Side-chain replacements in a nanobody directed at an archaeal MPN domain-containing protein

Target, an MPN domain-containing protein from Archaea: MSRRKVWGIEREVLEMINQASRRTHPLEFVAAMRAEEGVIYELVLLPGSISSEGSATFPSFNLPIDLSIVGSVHSHPGPSNEPSEADLHLFSSYGSTHIITCVPYDMSSWRCYDRQGRPVELQVV

Starting nanobody (numbered sequentially, not by an antibody scheme): QLQLVESGGGLVQAGGSMRLSCAASRNVAFLTVGWHRQAPGKQRELVAKIYLLETDYADSVKGRFTISRDNTKNTVYLQMNSLKVEDTAVYYCAARNELSGEEYWGQGTQVTVSS

Computed backbone of the complex, before any changes:
């Protein structure tokens, strides 16, 4: 893969993640993330992005294939942003870059993970 | 920055249906997008709005109008059924970034309901 590795995320994107998560709480919010030149700059709302069952699932829909989509973000309705087993399966199957946010859905509530579920740091730009 | 273009307005008989479209120049799924209307000599009023899965309607249109969104086309729709002469107005699409407070407005499309 010749695209630049994801290294950063726009502050507004993080604020949008947390706003959407607060507005949907206690349902889990799920979205895809788009990056350009290694910076996540856009969220893509998917059918089924909000789950009433309290688990984060990525719909197995026919999404438009878009090389700029780098991974996923979802919310936990509790205080932990640690990935579940289901989250780890998602991370290994879809995209290189994944974010989890959690209660209270603020700028200290999120964490980024790679495909293997290992924590990675992103610069907020 | 963000441009909104309304379409679908026109003349319709009372009791009829019409669908308005608001085409956005970029992704608006994470903005509050709404339809407003202004009849001659009246103040502009909110008709319907959508943010994520949440919708809200003015009492005067509940049960008759439906707001929806197609994120693959960056387009928000207003389906108007059981139209009344009182629904005659210019309908505007507007989007609001709730984080910054910034608002974006379309140019409007005329809806005329004849008896």
């Amino acid at each position: 893969m010749s695209r630049r590795k994801v290294w950063g995320i726009e502050r507004e994107v993080l604020e949008m993640i947390n706003q959407a998560s607060r507005r949907t709480h206690p349902l889990e919010f799920v979205a895809a993330m788009r990056a350009e030149e290694g910076v996540i700059y856009e969220l893509v709302l998917l059918p089924g992005s909000i789950s009433s069952e309290g688990s984060a699932t990525f719909p197995s829909f026919n999404l438009p294939i878009d090389l700029s989509i780098v991974g996923s973000v979802h919310s936990h309705p509790g205080p932990s942003n640690e990935p579940s087993e289901a989250d780890l399966h998602l991370f290994s199957s879809y995209g290189s870059t994944h974010i989890i946010t959690c209660v209270p859905y603020d700028m200290s509530s999120w964490r980024c993970y790679d495909r293997q579920g290992r924590p990675v740091e992103l610069q907020v730009v | 920055q963000l441009q909104l273009v309304e379409s679908g307005g026109g003349l319709v008989q009372a009791g009829g249906s019409m669908r308005l479209s608001c085409a956005a120049s970029r992704n608006v799924a994470f903005l509050t997008v709404g339809w407003h209307r202004q009849a001659p000599g009246k103040q502009r009023e909110l008709v319907a709005k959508i943010y994520l899965l949440e919708t809200d309607y003015a009492d005067s249109v509940k049960g008759r109008f439906t707001i929806s969104r197609d994120n693959t086309k960056n387009t928000v729709y207003l389906q108007m059924n059981s139209l009344k002469v009182e629904d005659t107005a210019v309908y505007y699409c507007a989007a609001r970034n709730e984080l910054s407070g910034e608002e974006y407005w379309g140019q409007g499309t005329q809806v005329t309901v004849s008896s």

All structures and outcomes described here are computed predictions, and none has been measured experimentally.

1. With Y51L and L99F, predicted binding to the target drops sharply. In the starting design, the first incumbent, binder Y51 in CDR2 rests against target R23, while binder L99 in CDR3 lies against the target's helical residues E15, M16 and Q19. The mutant cannot be placed reliably on the target, so its contacts are unknown. Losing a ring beside the arginine or adding one against the helix could be responsible.

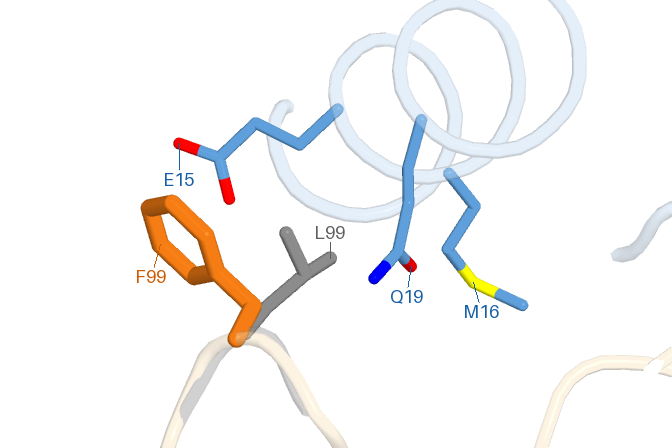
L99F overlaid on the incumbent's pose, with the old side chain in gray, the new one in orange and target E15, M16 and Q19 in blue. Each close-up shows one of several predicted models, with close polar atoms joined by dashes; the text counts only contacts that most of the models share.

2. Incorporating A29W, E54D and L99Y is expected to reduce affinity greatly. In the incumbent, binder A29 touches target L45 and binder E54 forms a salt bridge with target R23. The mutant has no dependable binding mode. Tryptophan may overfill the alanine's space, and the shorter aspartate may reach the arginine poorly, but neither effect is separable from that of L99Y.

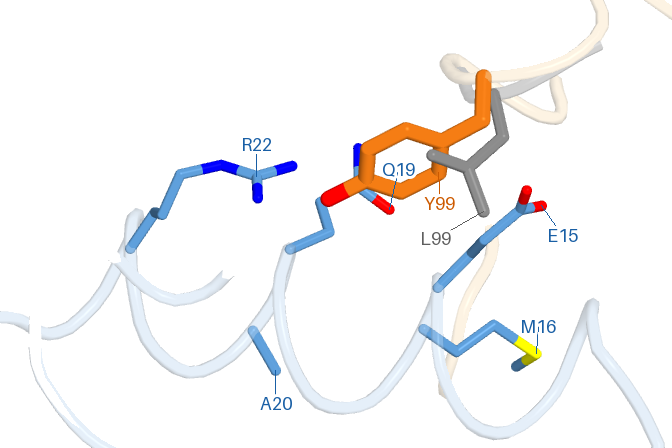
L99Y overlaid on the incumbent's pose, near target E15, M16, Q19, A20 and R22.

3. According to the prediction, the F30V, Y51H and N97F mutant binds far worse than the incumbent. Binder F30 in CDR1 ordinarily occupies a hydrophobic patch formed by target A20, F29, L43 and L45, and binder N97 hydrogen-bonds to target E12. The new contacts are uncertain, but valine would fill less of the patch, and a phenylalanine side chain cannot supply that hydrogen bond.

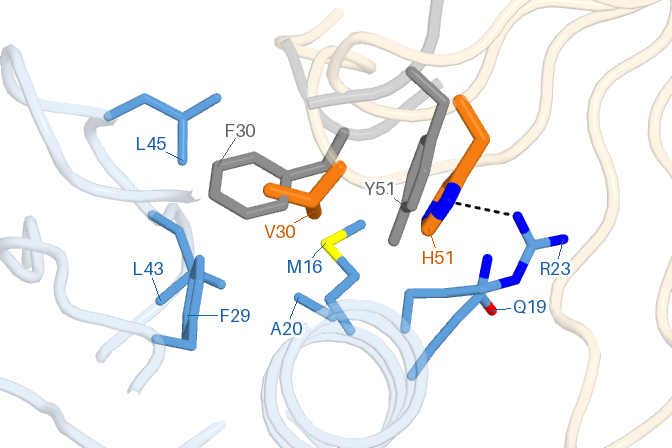
F30V and Y51H among target residues including A20, R23, F29, L43 and L45.

4. After Y51F and L53V, modelled affinity is reduced, though less severely than in the preceding mutants. The replacements remove the hydroxyl from the ring beside target R23 and shorten the side chain that touches target I50. Although both are conservative, the complex is no longer well defined, and the loss cannot be assigned to either.

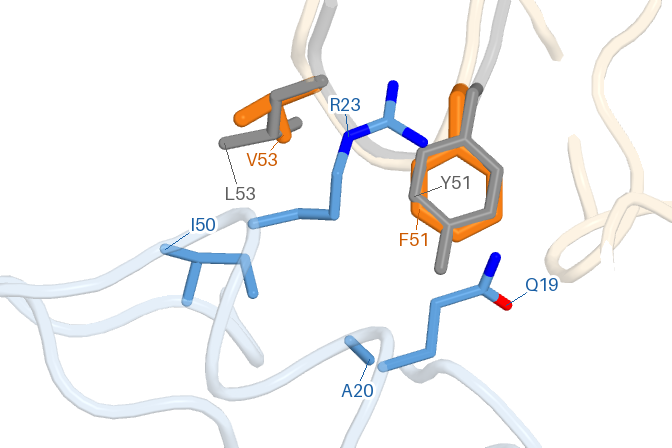
Y51F and L53V with target Q19, A20, R23 and I50.

5. The calculations indicate that Y51R with N97P strongly disfavors complex formation. No trustworthy structure emerges. Arginine would bring a positive charge close to target R23, which suggests repulsion. Proline would both remove the side-chain hydrogen bond to target E12 and constrain the CDR3 backbone.

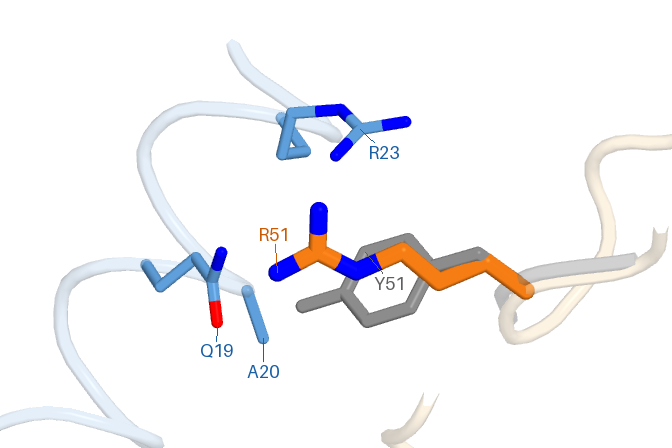
Y51R overlaid on the incumbent's pose, beside target Q19, A20 and R23.

6. The binder bearing F30N and L53R is predicted to hold the target far less well than the incumbent. Both replacements put polar groups where nonpolar ones meet the target, at the patch around target L43 and at target I50, respectively. The mutant's placement is unresolved, but stripping water from an amide or a charge without offering a polar partner is a plausible cost.

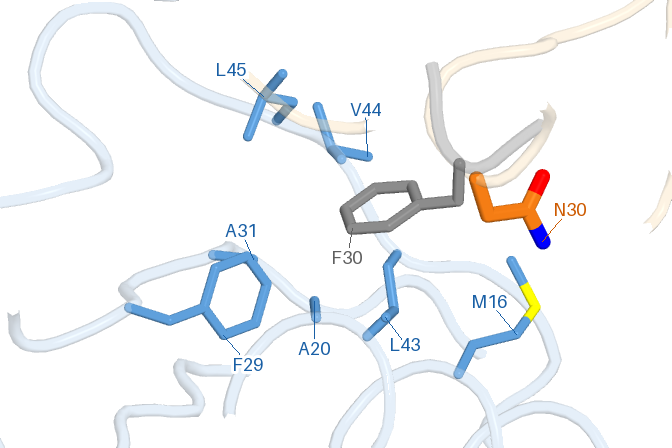
F30N overlaid on the incumbent's pose, with target residues including F29, A31, L43 and L45.

7. Given N27F, F30Y and N97I, computed binding falls steeply, and the model settles on no credible arrangement. In the incumbent, binder N27 hydrogen-bonds to target E42 and the backbone of target L43, and binder N97 to target E12. The mutant loses both amide side chains and adds a hydroxyl at the hydrophobic patch, any of which may contribute.

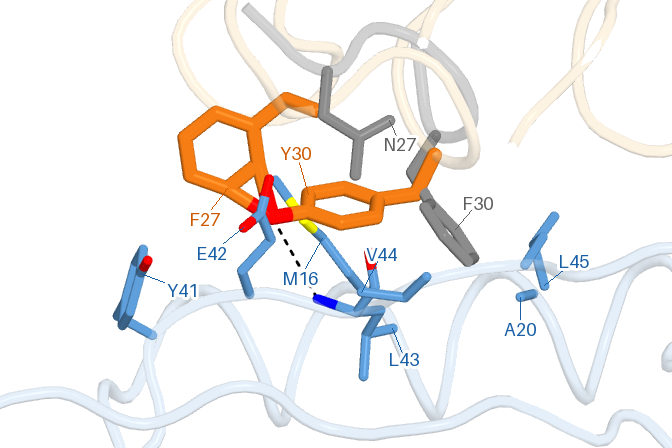
F30Y and N27F with target M16, A20 and Y41 through L45.

8. Introducing V28I, Y51F and L99F is expected to lower affinity greatly. Binder V28 has no persistent contact with the target, whereas the other two positions face its helix. The mutant's own contacts cannot be established. L99F also appears in mutant 1, but both times alongside a replacement of Y51, so its role remains open.

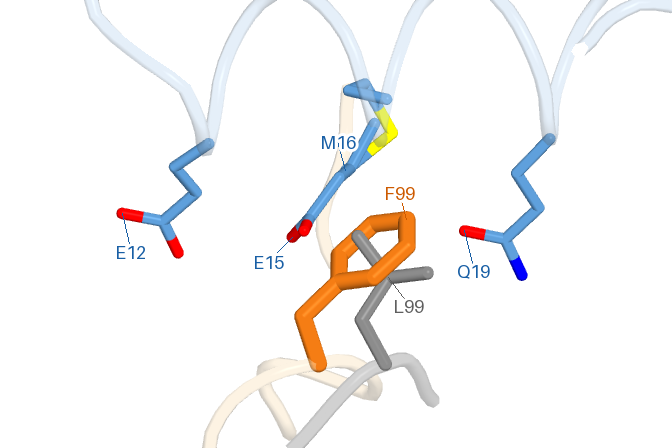
L99F with target E12, E15, M16 and Q19.

9. The T32I, Y51F and L99F mutant is predicted to bind much more weakly than the incumbent. Binder T32 likewise makes no lasting target contact in the starting design, and again no reliable complex results. The similarity to mutant 8 points toward the shared pair of replacements, without clearing T32I.

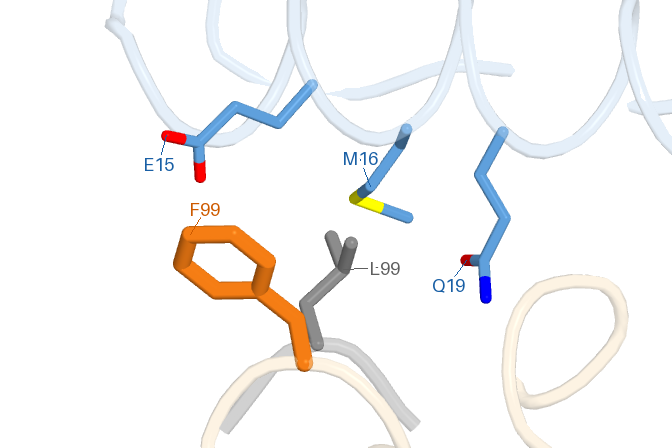
L99F superposed on the incumbent's pose, beside target E15, M16 and Q19.

10. Following Y51E, L52Y and L99R, predicted affinity is greatly reduced, and the binding geometry is unclear. Glutamate could in principle pair with target R23. However, tyrosine enlarges the residue that sits against target A20 and L45, and arginine places a charge where binder L99 meets target M16, so any benefit may be masked.

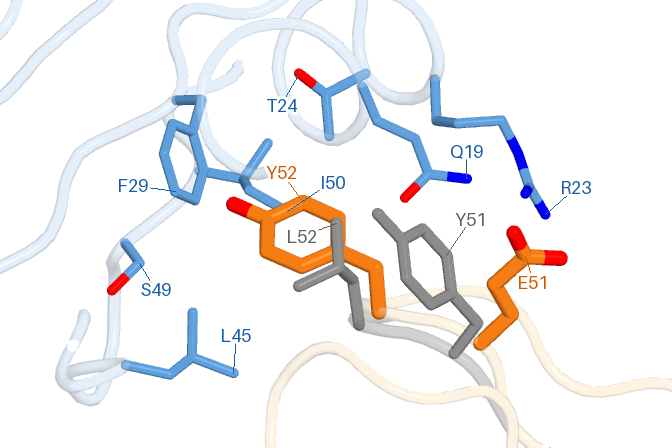
L52Y and Y51E overlaid on the incumbent's pose, with target residues including R23, F29, L45 and I50.

11. In the calculations, F30L, Y51L and E54Y together weigh heavily against complex formation. The mutant gives up the ring in the hydrophobic patch, the tyrosine at position 51 and the salt bridge to target R23. With no dependable structure to inspect, these possible costs cannot be ranked.

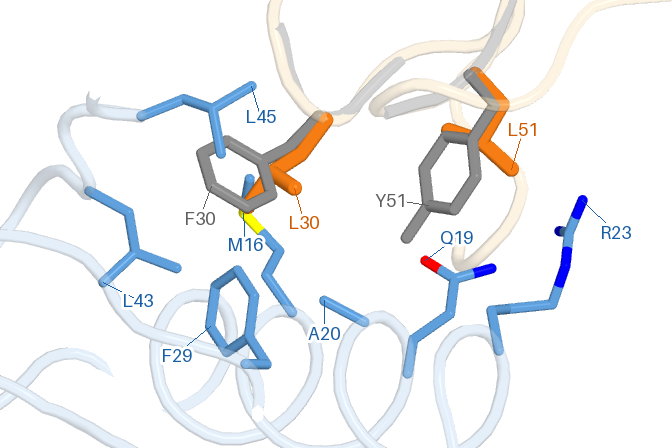
F30L and Y51L overlaid on the incumbent's pose, with target residues including R23, F29, L43 and L45.

12. The binder carrying V28I and Y51L is modelled as adhering far less well than the incumbent, and its position on the target is uncertain. Only binder Y51 of this pair has a steady target contact, so exchanging its flat ring for a branched chain beside target R23 is the likelier cause. An effect of V28I on the shape of CDR1 is not excluded.

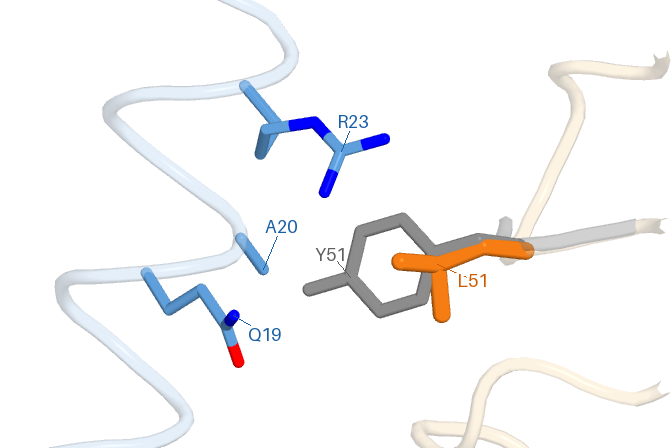
Y51L overlaid on the incumbent's pose, beside target Q19, A20 and R23.

13. With N27W, R96L and L99Y, predicted binding rises substantially, and this mutant becomes the incumbent. The nanobody shifts on the target. Binder Y99 keeps the contact with target E15 and trades target M16 and Q19 for N18, R22, D106 and M107. Binder W27 gives up the asparagine's hydrogen bonds, lies against target E12, M16 and E42, and bonds to the backbone of target Y41. Binder L96 only grazes target Q19, where R96 had no steady contact.

Elsewhere, binder R26 gains a salt bridge to target E10 and a hydrogen bond to the target Y41 backbone, and binder F30 exchanges target A20 for V44. Binder L52 leaves target L45, and binder N97 loses its bond to target E12. The broad reach of the new aromatic residues plausibly helps, but no single replacement can be credited.

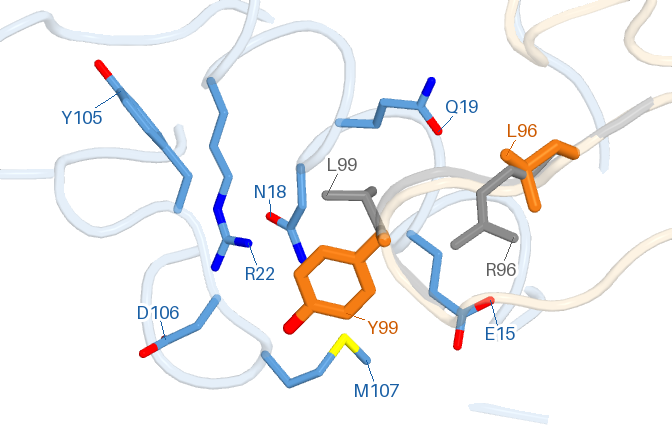
L99Y and R96L, with the previous binder overlaid on the new pose, near target residues including E15, N18, Q19, R22, D106 and M107.

14. Incorporating R26F and Y51R is expected to cut affinity severely. Phenylalanine cannot keep the salt bridge to target E10. Binder Y51 now touches target Q19 and R23 and hydrogen-bonds to the target A20 backbone, and arginine there would again bring like charges together. Both explanations are inferences, since the mutant cannot be positioned with confidence.

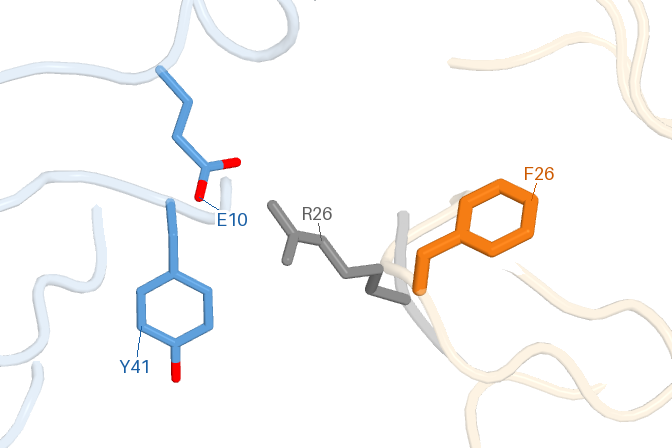
R26F overlaid on the incumbent's pose, with target E10 and Y41.

15. According to the prediction, the W27Y and E102K mutant binds better than the incumbent, which it succeeds. Binder Y27 leaves target E12, M16 and Y41 to lie along target E42 through L45, hydrogen-bonding through its own backbone to E42 and also to the backbone of L45. Binder F30 adds target A31, and binder N97 settles against target E15, switching its hydrogen bond to that residue's backbone. Neither E102 nor K102 contacts the target steadily, so a better fit along the strand is the more visible explanation, although the charge reversal may help near an acidic surface.

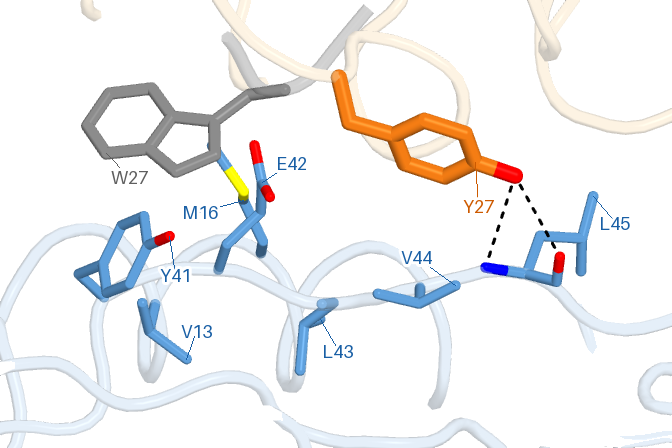
W27Y with target V13, M16 and Y41 through L45.

16. After E98M and Y104K, computed affinity is much lower. Binder M98 retains the backbone hydrogen bond and close contact with target Q19, but loses the glutamate's salt bridge to target R23. Binder K104 finds no stable partner, whereas Y104 hydrogen-bonds to target E12. One or both polar links therefore appear important in this design, and a positive charge does not automatically pair with a nearby glutamate.

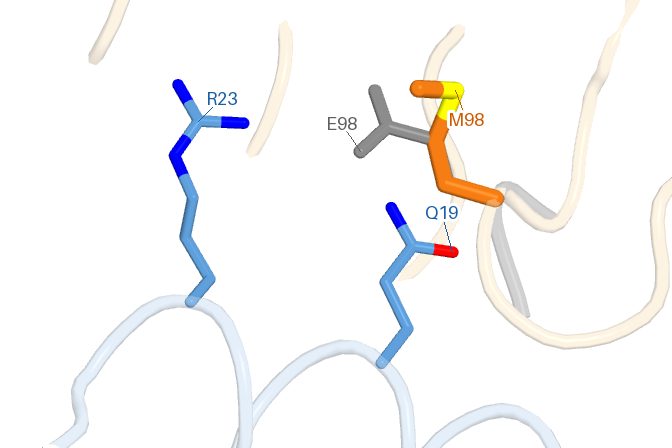
E98M with target Q19 and R23.

17. The calculations indicate that R26Y, Y27V and T32Y strongly disfavor the complex, leaving its geometry undetermined. The salt bridge from binder R26 to target E10 is no longer possible, and valine is unlikely to span the strand as tyrosine does. Binder T32 hydrogen-bonds to target Q19 in the incumbent, and a large ring may not fit in its place.

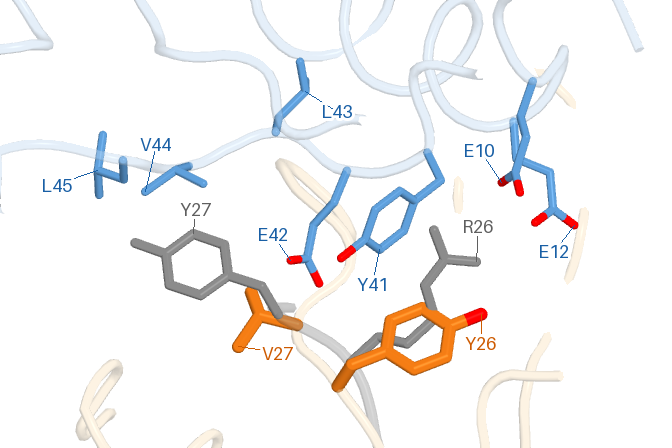
Y27V and R26Y overlaid on the incumbent's pose, with target E10, E12 and Y41 through L45.

18. The binder bearing Y27N and Y51D is predicted to stick better than the incumbent, and both replacements are kept. Binder D51 gives up the tyrosine's contacts with target Q19 and A20 but stays against target R23 and forms a salt bridge with it. Binder N27, the starting residue, covers less of the strand, keeping its links to target E42 and bonding to the backbone of target L43 instead of L45.

Binder L52 gains contact with target A20, binder L53 with target R23, and binder K102 now forms a salt bridge with target E15. Binder F30 loses target M16, and binder E98 loses its bridge to target R23. The new charge pairs may account for the gain, though neither replacement is tested alone.

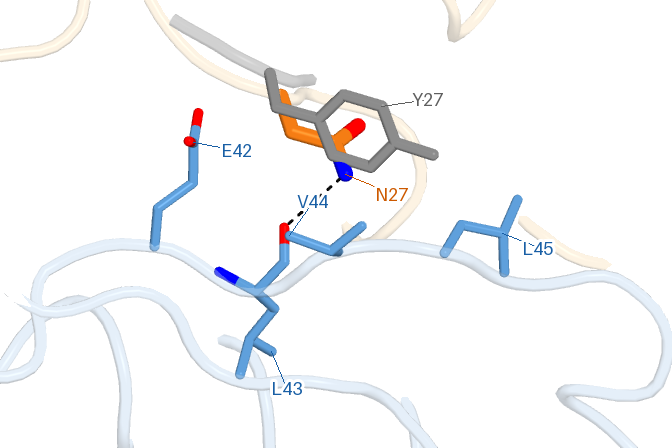
Y27N with target E42, L43, V44 and L45.

19. Given F30S and L31Y, modelled binding drops sharply. In the incumbent, binder F30 nestles among target F29, A31, L43, V44 and L45, and binder L31 touches target M16. No reliable structure is obtained, but serine would leave the hydrophobic patch largely empty, and tyrosine might crowd the methionine.

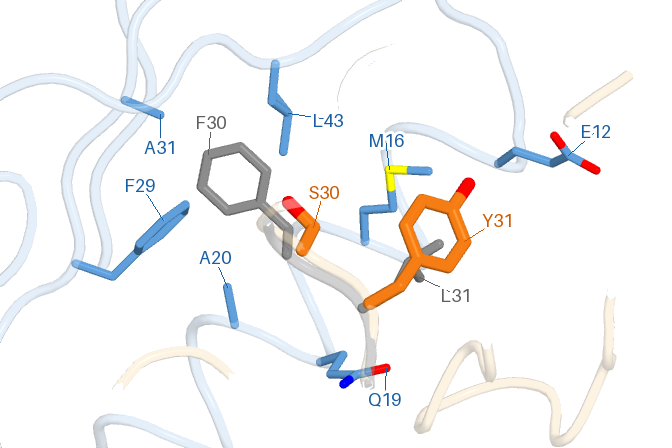
F30S and L31Y overlaid on the incumbent's pose, with target residues including M16, F29, A31 and L43.

The best design overall is mutant 18, which differs from the start by Y51D, R96L, L99Y and E102K. It is predicted to bind far better than the starting design, and its interface is modelled with confidence.

Its sequence is: QLQLVESGGGLVQAGGSMRLSCAASRNVAFLTVGWHRQAPGKQRELVAKIDLLETDYADSVKGRFTISRDNTKNTVYLQMNSLKVEDTAVYYCAALNEYSGKEYWGQGTQVTVSS

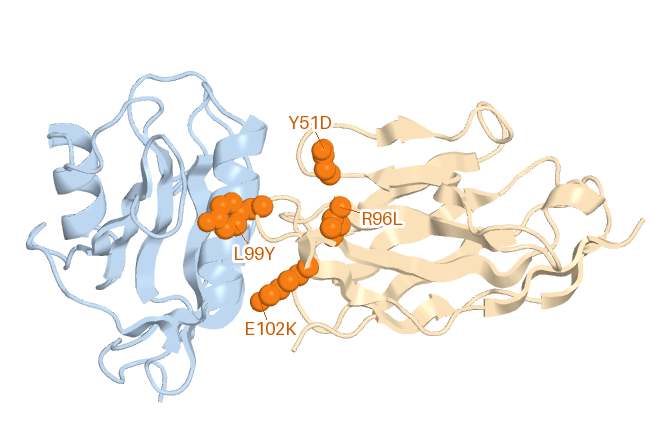
The whole final complex, with the target in pale blue, the binder in pale orange and the side chains that differ from the start as orange spheres.

The predictions favor a binder that covers the target's hydrophobic patch and matches the charges around it. Phenylalanine at binder position 30 fills the patch around target F29, L43 and L45, supported by leucines at binder positions 31, 52 and 53. Tyrosine at 99 reaches from the target helix to loop residues D106 and M107. Acidic side chains at binder positions 51 and 54 pair with target R23, while basic ones at 26 and 102 pair with target E10 and E15, respectively. Hydrogen bonds complete the interface, from binder T32 and the E98 backbone to target Q19, from binder N97 to the target E15 backbone, and from binder Y104 to target E12. Position 27 is more permissive: asparagine, tyrosine and tryptophan each appear in an improved design, always bonding to the target backbone.

The predictions disfavor mutants that replace binder F30, put a positive charge at 51, or remove the polar partners at 26, 97 or 104. Because every mutant combines replacements, these preferences are inferred from combinations and are not established for any position alone.